The site on this Toprim domain-containing protein from Vibrio poses a mixed chemical problem. Its loops place leucine, proline and phenylalanine beside positively charged side chains and exposed backbone, with helices and strands close by. A binder has to cover the nonpolar patches while giving partners to any polar groups it buries. The binder here is a nanobody (VHH) of 121 residues. All structures and outcomes below are computed by a structural model, so the effects are plausible but unverified.

Target sequence: MSTLRLLCFVFRLWSLTGRLVGYQQYRPFAPKHTAPDHRKQARYFTYVSKEHMATSLAAFGVEQLDLKQRVLFLAEGVFDVVPLHRLGVNALAVLGNNPKHLKEWLNTLPFHVVALCDGDEAGQTLARFAHQTVSLPSGKDPGDMSDEWFKSMLSDFGYRF

Starting nanobody: QVQLVESGGGLVQAGGSLRLSCAASGFTSSNYGAWWYRQAPGKEREWVAAIGSSGGGAWYADSVKGRFTISRDNAKNTVYLQMNSLKPEDTAVYYCNVLERRRNQPPRDYWGQGTQVTVSA

Predicted complex (target, then binder):
Amino acid sequence: MSTLRLLCFVFRLWSLTGRLVGYQQYRPFAPKHTAPDHRKQARYFTYVSKEHMATSLAAFGVEQLDLKQRVLFLAEGVFDVVPLHRLGVNALAVLGNNPKHLKEWLNTLPFHVVALCDGDEAGQTLARFAHQTVSLPSGKDPGDMSDEWFKSMLSDFGYRF
Amino acid sequence: QVQLVESGGGLVQAGGSLRLSCAASGFTSSNYGAWWYRQAPGKEREWVAAIGSSGGGAWYADSVKGRFTISRDNAKNTVYLQMNSLKPEDTAVYYCNVLERRRNQPPRDYWGQGTQVTVSA
Repeated sequence: MSTLRLLCFVFRLWSLTGRLVGYQQYRPFAPKHTAPDHRKQARYFTYVSKEHMATSLAAFGVEQLDLKQRVLFLAEGVFDVVPLHRLGVNALAVLGNNPKHLKEWLNTLPFHVVALCDGDEAGQTLARFAHQTVSLPSGKDPGDMSDEWFKSMLSDFGYRF
Repeated sequence: QVQLVESGGGLVQAGGSLRLSCAASGFTSSNYGAWWYRQAPGKEREWVAAIGSSGGGAWYADSVKGRFTISRDNAKNTVYLQMNSLKPEDTAVYYCNVLERRRNQPPRDYWGQGTQVTVSA
């Protein structure tokens, strides 16, 4: 058993009020899916405190939001939003949050919300949370796309690079 | 036709207060984000505050935090900026900006003409 098999990254999750409310663990060498009683051993495991489950949500990137921007991009995972964050663009990883509570929360924000949907599930999961959807090429995640692709897409929303 | 009309600007001594209003008309719903910006002569336009459509979230630039309060009355389609403890550096034209969210279309951006705020020493 190698030490790389035990590798685990932890991403902090924050509420809109700036409170630490949870974390996501990422185990790059773990299986994507596990039995329900072994979910903590999966590639992704997400915890949000029970106190905040009904009234606040955990997302990656809340602390980086820039209120001078007009648009907020949504993607599923942390690595899907990194390309946008690298370009200084508002983005949140939603991490499988409940659609009802996430939509209610997004309505407290001033932004126009755009979902980045993978090409195989465009308009399905993330579109429920957003005002607009951008579909990626078939079989691609946002994390697979180049900076040039992002700059071209972002130009449709008024960004310039 | 959508129209934004700011009011409430004027001349005030340092330490004083003003309340700006931005009356929005022609919108089909209250589903819009709203911002206040300001621009002093010879300077770039500067963000001041933002509020979400539900009125639950409000955000402020560091330079005004604790002194300014953004609010909205959705029944009147009006956004407010309460400015307390005013300083000469708050002197600027203040602009209301509204972002109309549209389903499956880019958002539509609206700006008012601005209202002058002058804070004398």

Numbering runs sequentially along each chain and follows no antibody scheme. Every substitution is in the nanobody. Each mutant is built on the baseline, the best design so far, and compared with it.

## Mutant 1: S53P/P106L

If S53P/P106L is applied, predicted binding goes up. In CDR2, S53 hydrogen-bonds to the backbone of target N107; proline gives this up and only skims target residues 107–110. In CDR3, P106 grazes target Q132, whereas leucine rests against target F157. That nonpolar contact is a plausible gain, though proline may also help by stiffening CDR2. This mutant becomes the baseline.

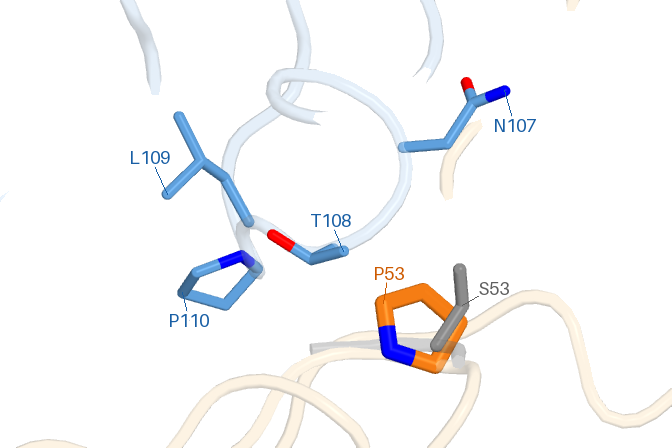
S53P beside target N107, T108, L109 and P110, with the old side chain gray, the new one orange and target residues blue. Each close-up shows one of several predicted models, with close polar atoms joined by dashes; only those that persist from model to model count as bonds in the text.

## Mutant 2: R101W/P107H

With R101W/P107H, predicted binding weakens sharply. In the baseline's CDR3, R101 hydrogen-bonds to the backbone of target L109 and F111 and lies against F111 and H131, while P107 sits against target H112. The mutant cannot be placed reliably. Tryptophan cannot reproduce arginine's spread of hydrogen-bond donors, and histidine removes proline's constraint on the loop, so either could be responsible. The baseline stays.

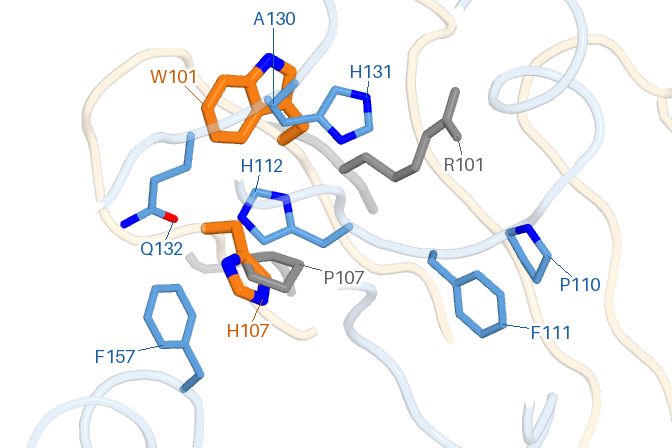
R101W/P107H with target P110, F111, H112, H131 and F157.

## Mutant 3: R103I/N104G

R103I/N104G is predicted to be neutral for binding. At CDR3 position 103, a hydrogen bond to the backbone of target A130 gives way to isoleucine contact with target H131. Position 104 bonds to H131 backbone to backbone, which glycine does as readily as asparagine. Neither original side chain looks essential, and neither substitution is kept.

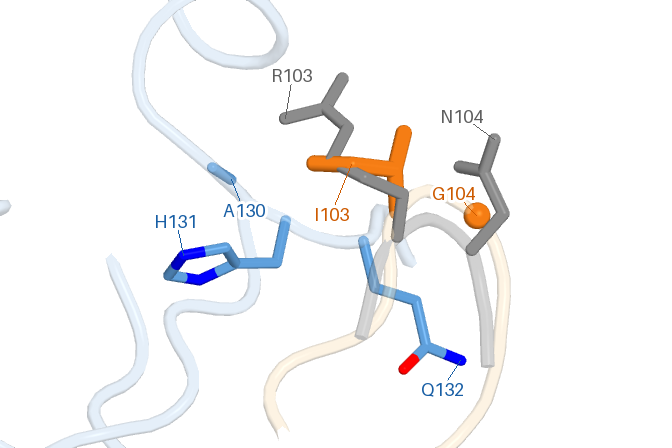
R103I/N104G with target A130, H131 and Q132.

## Mutant 4: W35L/N97Q

The W35L/N97Q mutant seems, in the model, to bind far less strongly than the baseline. W35 in CDR1 hydrogen-bonds to the backbone of target L67 and lies against R70 and P110, while N97 in CDR3 hydrogen-bonds to target R70. No dependable binding geometry emerges for the mutant. Leucine lacks the indole's donor and broad face, and glutamine's extra carbon may misplace the amide. Both are dropped.

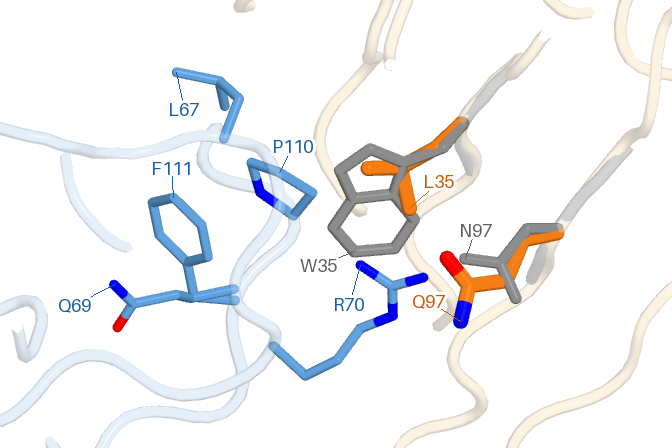
W35L/N97Q laid onto the earlier design's pose, with target L67, Q69, R70, P110 and F111.

## Mutant 5: G57E/L99D

In the G57E/L99D mutant, the predicted hold on the target is much weaker. G57 in CDR2 just reaches target T108, and L99 in CDR3 nestles against target R70 and H112. The mutant's placement is uncertain. Although aspartate might seem to suit R70, it removes nonpolar cover and is costly to bury; glutamate may also disturb a loop shaped around glycine. The baseline stands.

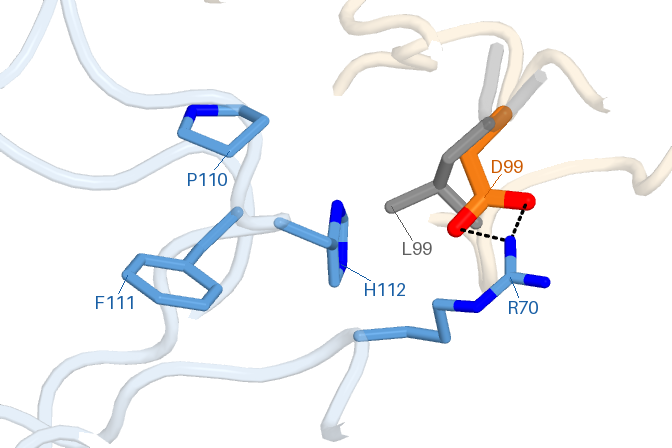
L99D with target R70, P110, F111 and H112.

## Mutant 6: L99W/R102H

Comparing L99W/R102H with the baseline, the mutant is predicted to bind far more weakly. It has no trustworthy pose, so new contacts are unknown. Tryptophan may be too large for leucine's place against target R70 and H112. R102 in CDR3 only brushes target H112 and H131, but its replacement could also contribute. Neither is retained.

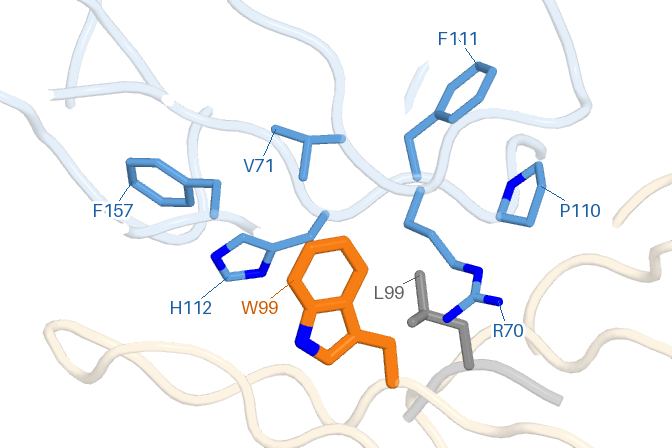
L99W with target R70, P110, F111, H112 and F157.

## Mutant 7: S54T/G56K

If S54T/G56K is applied, binding is expected to rise. Neither original CDR2 residue has a persistent target contact. Afterwards, T54 lightly touches target N107 and T108, and K56 still has no regular partner. These contacts hardly explain the gain, which may come from a change in loop shape. Both substitutions enter the baseline.

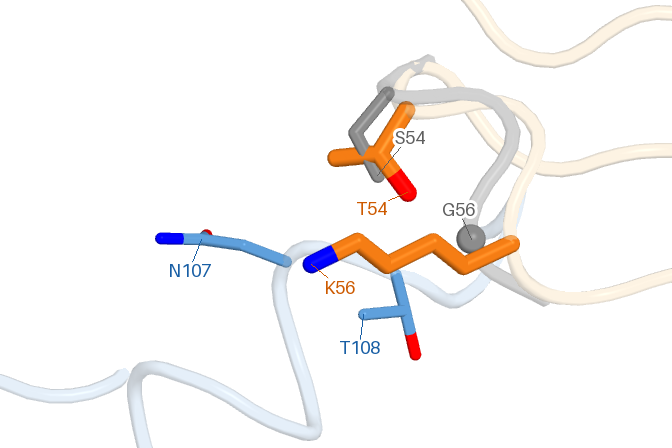
S54T/G56K with target N107 and T108.

## Mutant 8: N104G/Q105K

With N104G/Q105K, predicted binding holds steady. Position 104 keeps its backbone pairing with target H131, and position 105 keeps the hydrogen bond from its backbone to target H112. This stretch of CDR3 works through its main chain, which probably explains why removing an amide and adding a charge matter so little. The baseline is unchanged.

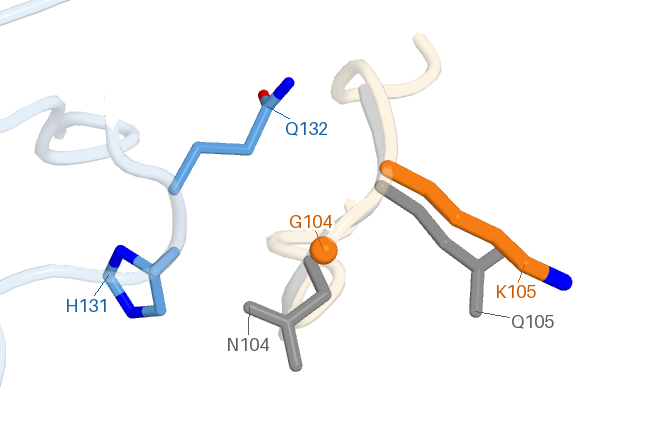
N104G/Q105K with target H131 and Q132.

## Mutant 9: W35L/R101W

W35L/R101W is predicted to be highly unfavorable for binding. The model finds no convincing arrangement of the complex. The substitutions remove the side chains that bond to the target backbone at L67 (W35) and at L109 and F111 (R101), where R101 also leans on F111, H112 and H131. Each has already appeared in a much weaker mutant, but never alone, so their shares remain unknown. Both are discarded.

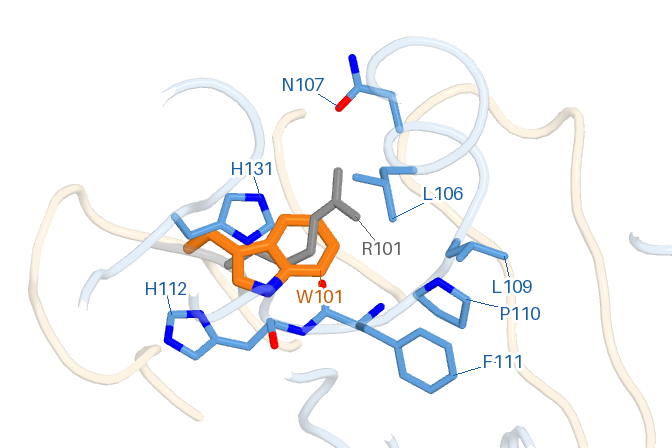
R101W with target L109, P110, F111, H112 and H131.

## Mutant 10: G33M/R101H

The modelled G33M/R101H mutant seems to bind much less strongly than the baseline. In CDR1, G33 grazes target P110, while methionine spreads across P110, F111 and H112. H101 hydrogen-bonds to target H112 and still meets H131, but loses arginine's bonds to the L109 and F111 backbone.

Elsewhere, binder A50, T54 and N104 gain contacts with target P110, N107 and the T133 backbone, respectively. However, binder W35 loses its bond to target L67, and framework W47 and Y37 no longer lie against L67 and R70. The nanobody appears to shift, and the new contacts do not compensate. The baseline stays.

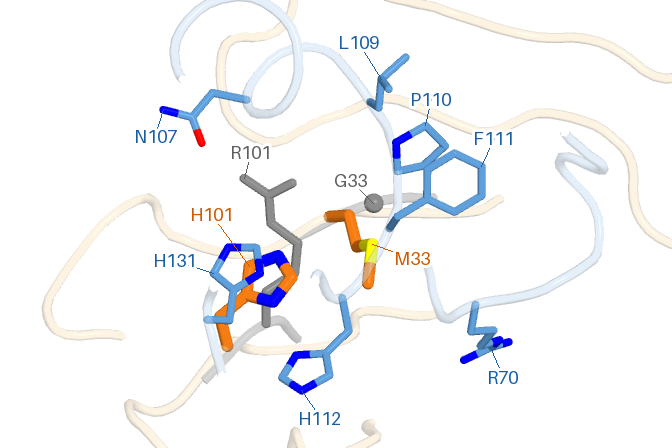
G33M/R101H with target R70, L109, P110, F111, H112 and H131.

## Mutant 11: A50S/L106M

In the A50S/L106M mutant, the computed hold on the target is far weaker. A50 in CDR2 skims target L67, and serine skims both L67 and P110. M106 keeps leucine's contact with target F157 and adds D156. Meanwhile, binder Q105 loses its backbone bond to target H112, and R101 slips off target F111. The hydroxyl may be unwelcome in nonpolar surroundings, or methionine may displace CDR3. Neither is carried forward.

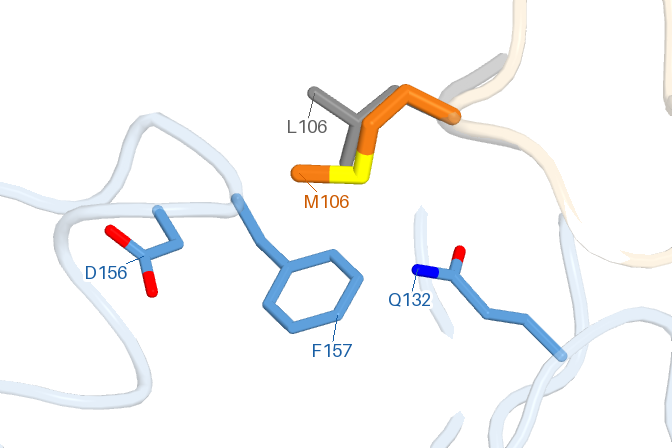
L106M with target Q132, D156 and F157.

## Mutant 12: G52A/R102K

Set against the baseline, G52A/R102K is expected to bind far more weakly. G52 in CDR2 lightly touches target T108, L109 and P110, and R102 brushes target H112 and H131. Despite the modest substitutions, the mutant's position cannot be established. A methyl group may crowd position 52, or the loop may need glycine's backbone angles. Lysine keeps the charge at 102 but loses the guanidinium. Both are dropped.

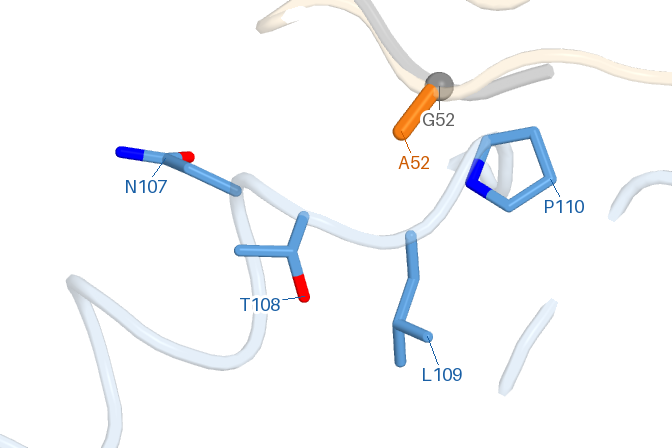
G52A with target N107, T108, L109 and P110.

## Mutant 13: G33D/R102L

If G33D/R102L is applied, predicted binding drops steeply. Again there is no reliable pose. Aspartate would put a charge beside the nonpolar ring of target P110, which G33 only grazes. Every replacement of R102 so far also accompanies a large loss, so that arginine may matter more than its faint contacts suggest. The baseline stands.

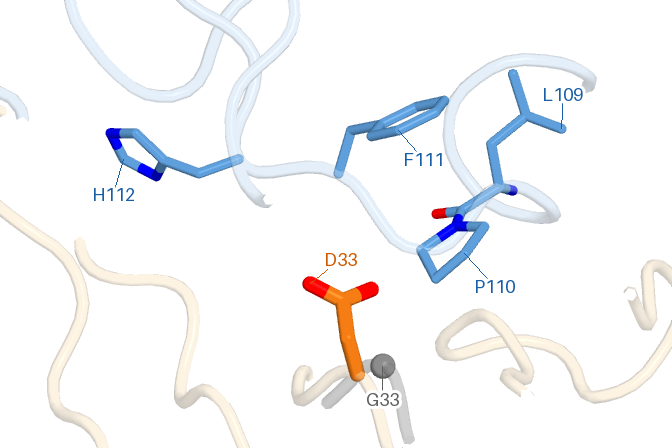
G33D with target L109, P110, F111 and H112.

## Mutant 14: A50N/L99M

With A50N/L99M, modelled binding weakens greatly. N50 turns a light touch on target L67 into a hydrogen bond to its backbone, and M99 adds target F111 to leucine's contacts with R70 and H112. However, binder Y37 no longer lies against target R70, nor R101 against F111. The contacts do not clearly account for so large a loss. As with serine, a larger, polar residue at 50 may fit poorly, or position 99 may need leucine's branched shape. Neither is kept.

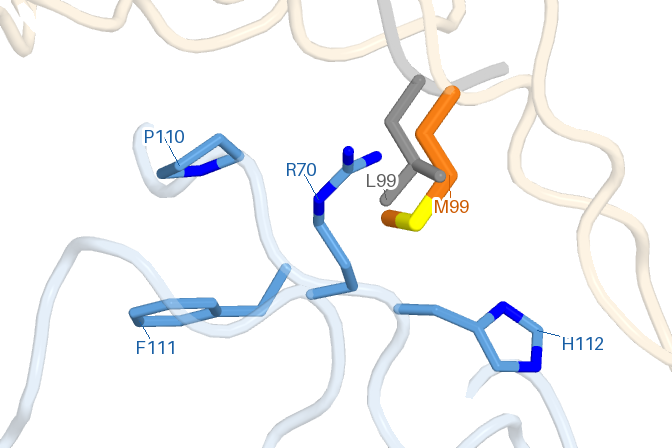
L99M with target R70, P110, F111 and H112.

## Mutant 15: G33A/D109E

G33A/D109E is predicted to be favorable for binding. Alanine turns glycine's glancing contact with target P110 into a snug one, without methionine's bulk or aspartate's charge. In CDR3, E109 preserves aspartate's salt bridge to target R70, perhaps with a more comfortable reach. Either could supply the gain. Binder Y37 stops lying against R70 here too, though it keeps its hydrogen bond, so that loss alone is unlikely to explain earlier declines. This mutant becomes the baseline.

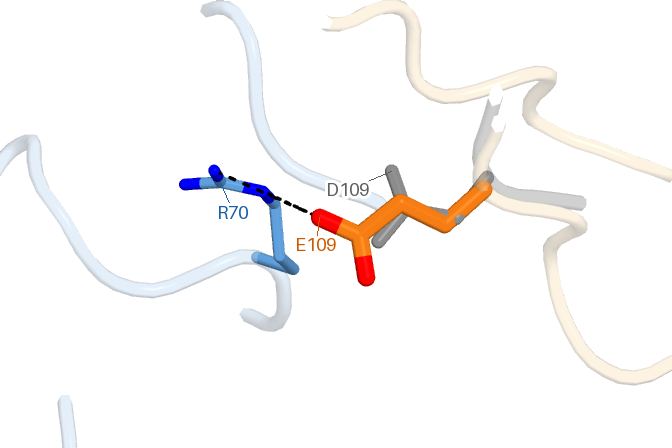
D109E with target R70.

## Mutant 16: W59E/P107T

The W59E/P107T mutant seems, by prediction, to bind far less strongly than the baseline. W59 in CDR2 covers target L67, L109 and P110, and binder P107 rests against target H112. The mutant settles into no dependable pose. Glutamate is a poor chemical match for that nonpolar patch, while threonine, like histidine earlier, may loosen CDR3. Both are discarded.

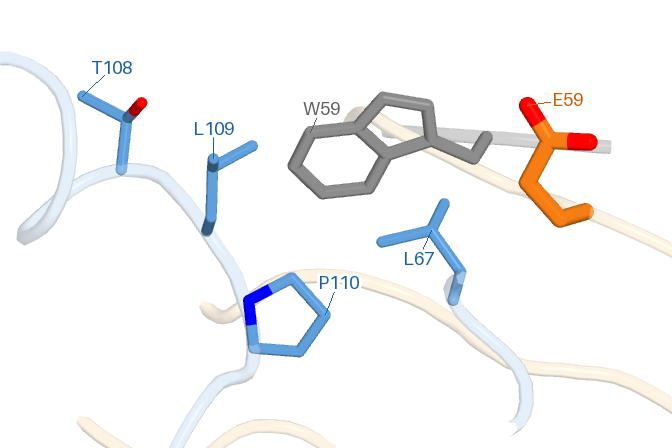
W59E with target L67, T108, L109 and P110.

## Mutant 17: R103N/N104G

In the R103N/N104G mutant, the predicted hold on the target is about the same. N103 gives up arginine's bond to the backbone of target A130 and only brushes H131, while G104 maintains the backbone pairing with H131. Since isoleucine is also tolerated at 103, the A130 bond probably contributes little. The baseline stays.

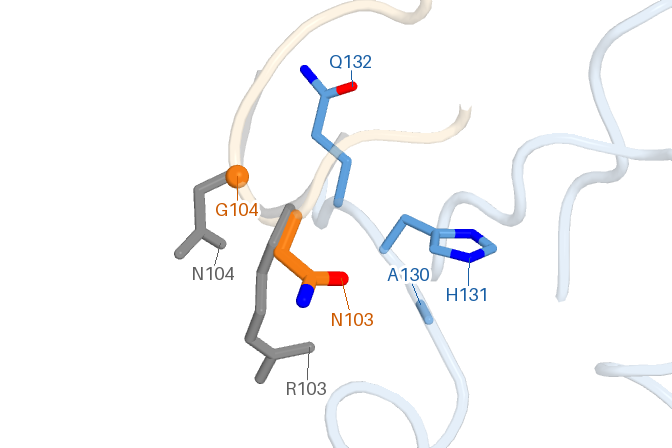
R103N/N104G with target A130, H131 and Q132.

## Mutant 18: N104G/Q105K

Comparing N104G/Q105K with the baseline, which now includes G33A/D109E, the two are predicted to bind about equally. As before, the backbone at 104 and 105 keeps its hydrogen bonds to target H131 and H112, so side-chain identity seems to matter little. The substitutions are not kept.

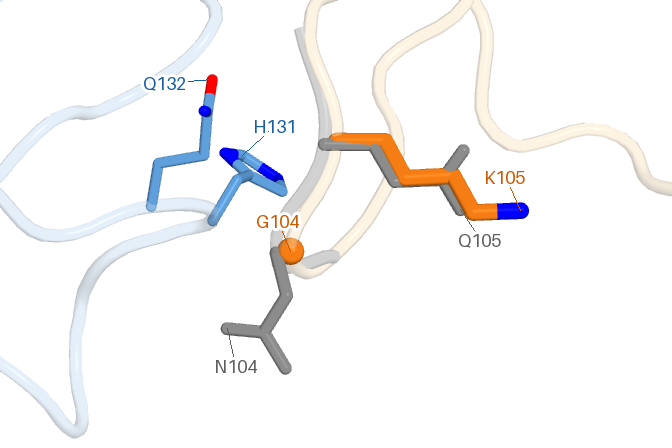
N104G/Q105K with target H131 and Q132.

## What the target wants

The best design is mutant 15, which carries G33A/S53P/S54T/G56K/P106L/D109E. It is predicted to bind far better than the starting nanobody, although confidence in its modelled interface is only moderate.

Final nanobody: QVQLVESGGGLVQAGGSLRLSCAASGFTSSNYAAWWYRQAPGKEREWVAAIGPTGKGAWYADSVKGRFTISRDNAKNTVYLQMNSLKPEDTAVYYCNVLERRRNQLPREYWGQGTQVTVSA

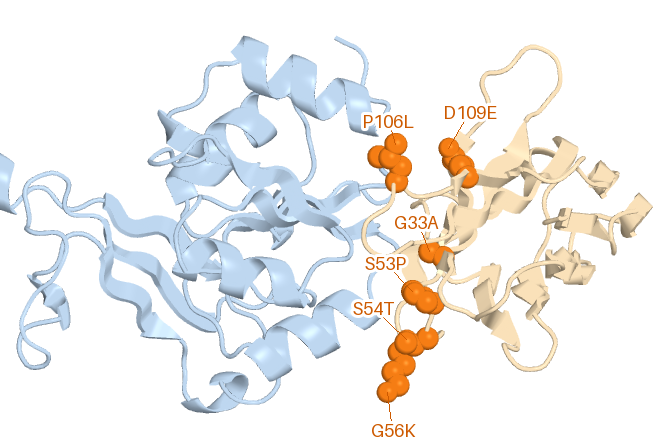
The final complex, with the target pale blue, the binder pale orange and side chains that differ from the start as orange spheres.

Because substitutions come in pairs, individual preferences are inferences. The predictions favor aromatic cover for the target's loops: binder W35 against R70 and P110 and bonded to the L67 backbone, W47 against L67 and K68, and W59 across L67, L109 and P110. They favor surrounding target R70 with hydrogen bonds from binder Y37 and N97, a salt bridge from E109 and the nonpolar side chain of L99.

Along CDR3, the favored residues are arginine at 101 to reach the target backbone at L109 and F111, leucine at 106 against target F157, and proline at 107 against target H112. R102 is safest left alone. Positions 103–105 tolerate the side chains tried, with 104 and 105 bonding through their backbone. Elsewhere, the predictions favor small residues close to the target (A33, A50, G52 and G57), together with P53, T54 and K56 in CDR2.

The predictions argue against acidic residues at 33, 59 and 99, extra bulk at 33 and 99, polar residues at 50, and replacing W35 or R101. They also disfavor adding contacts at the expense of existing hydrogen bonds to the target's loop backbone at L67, L109 and F111.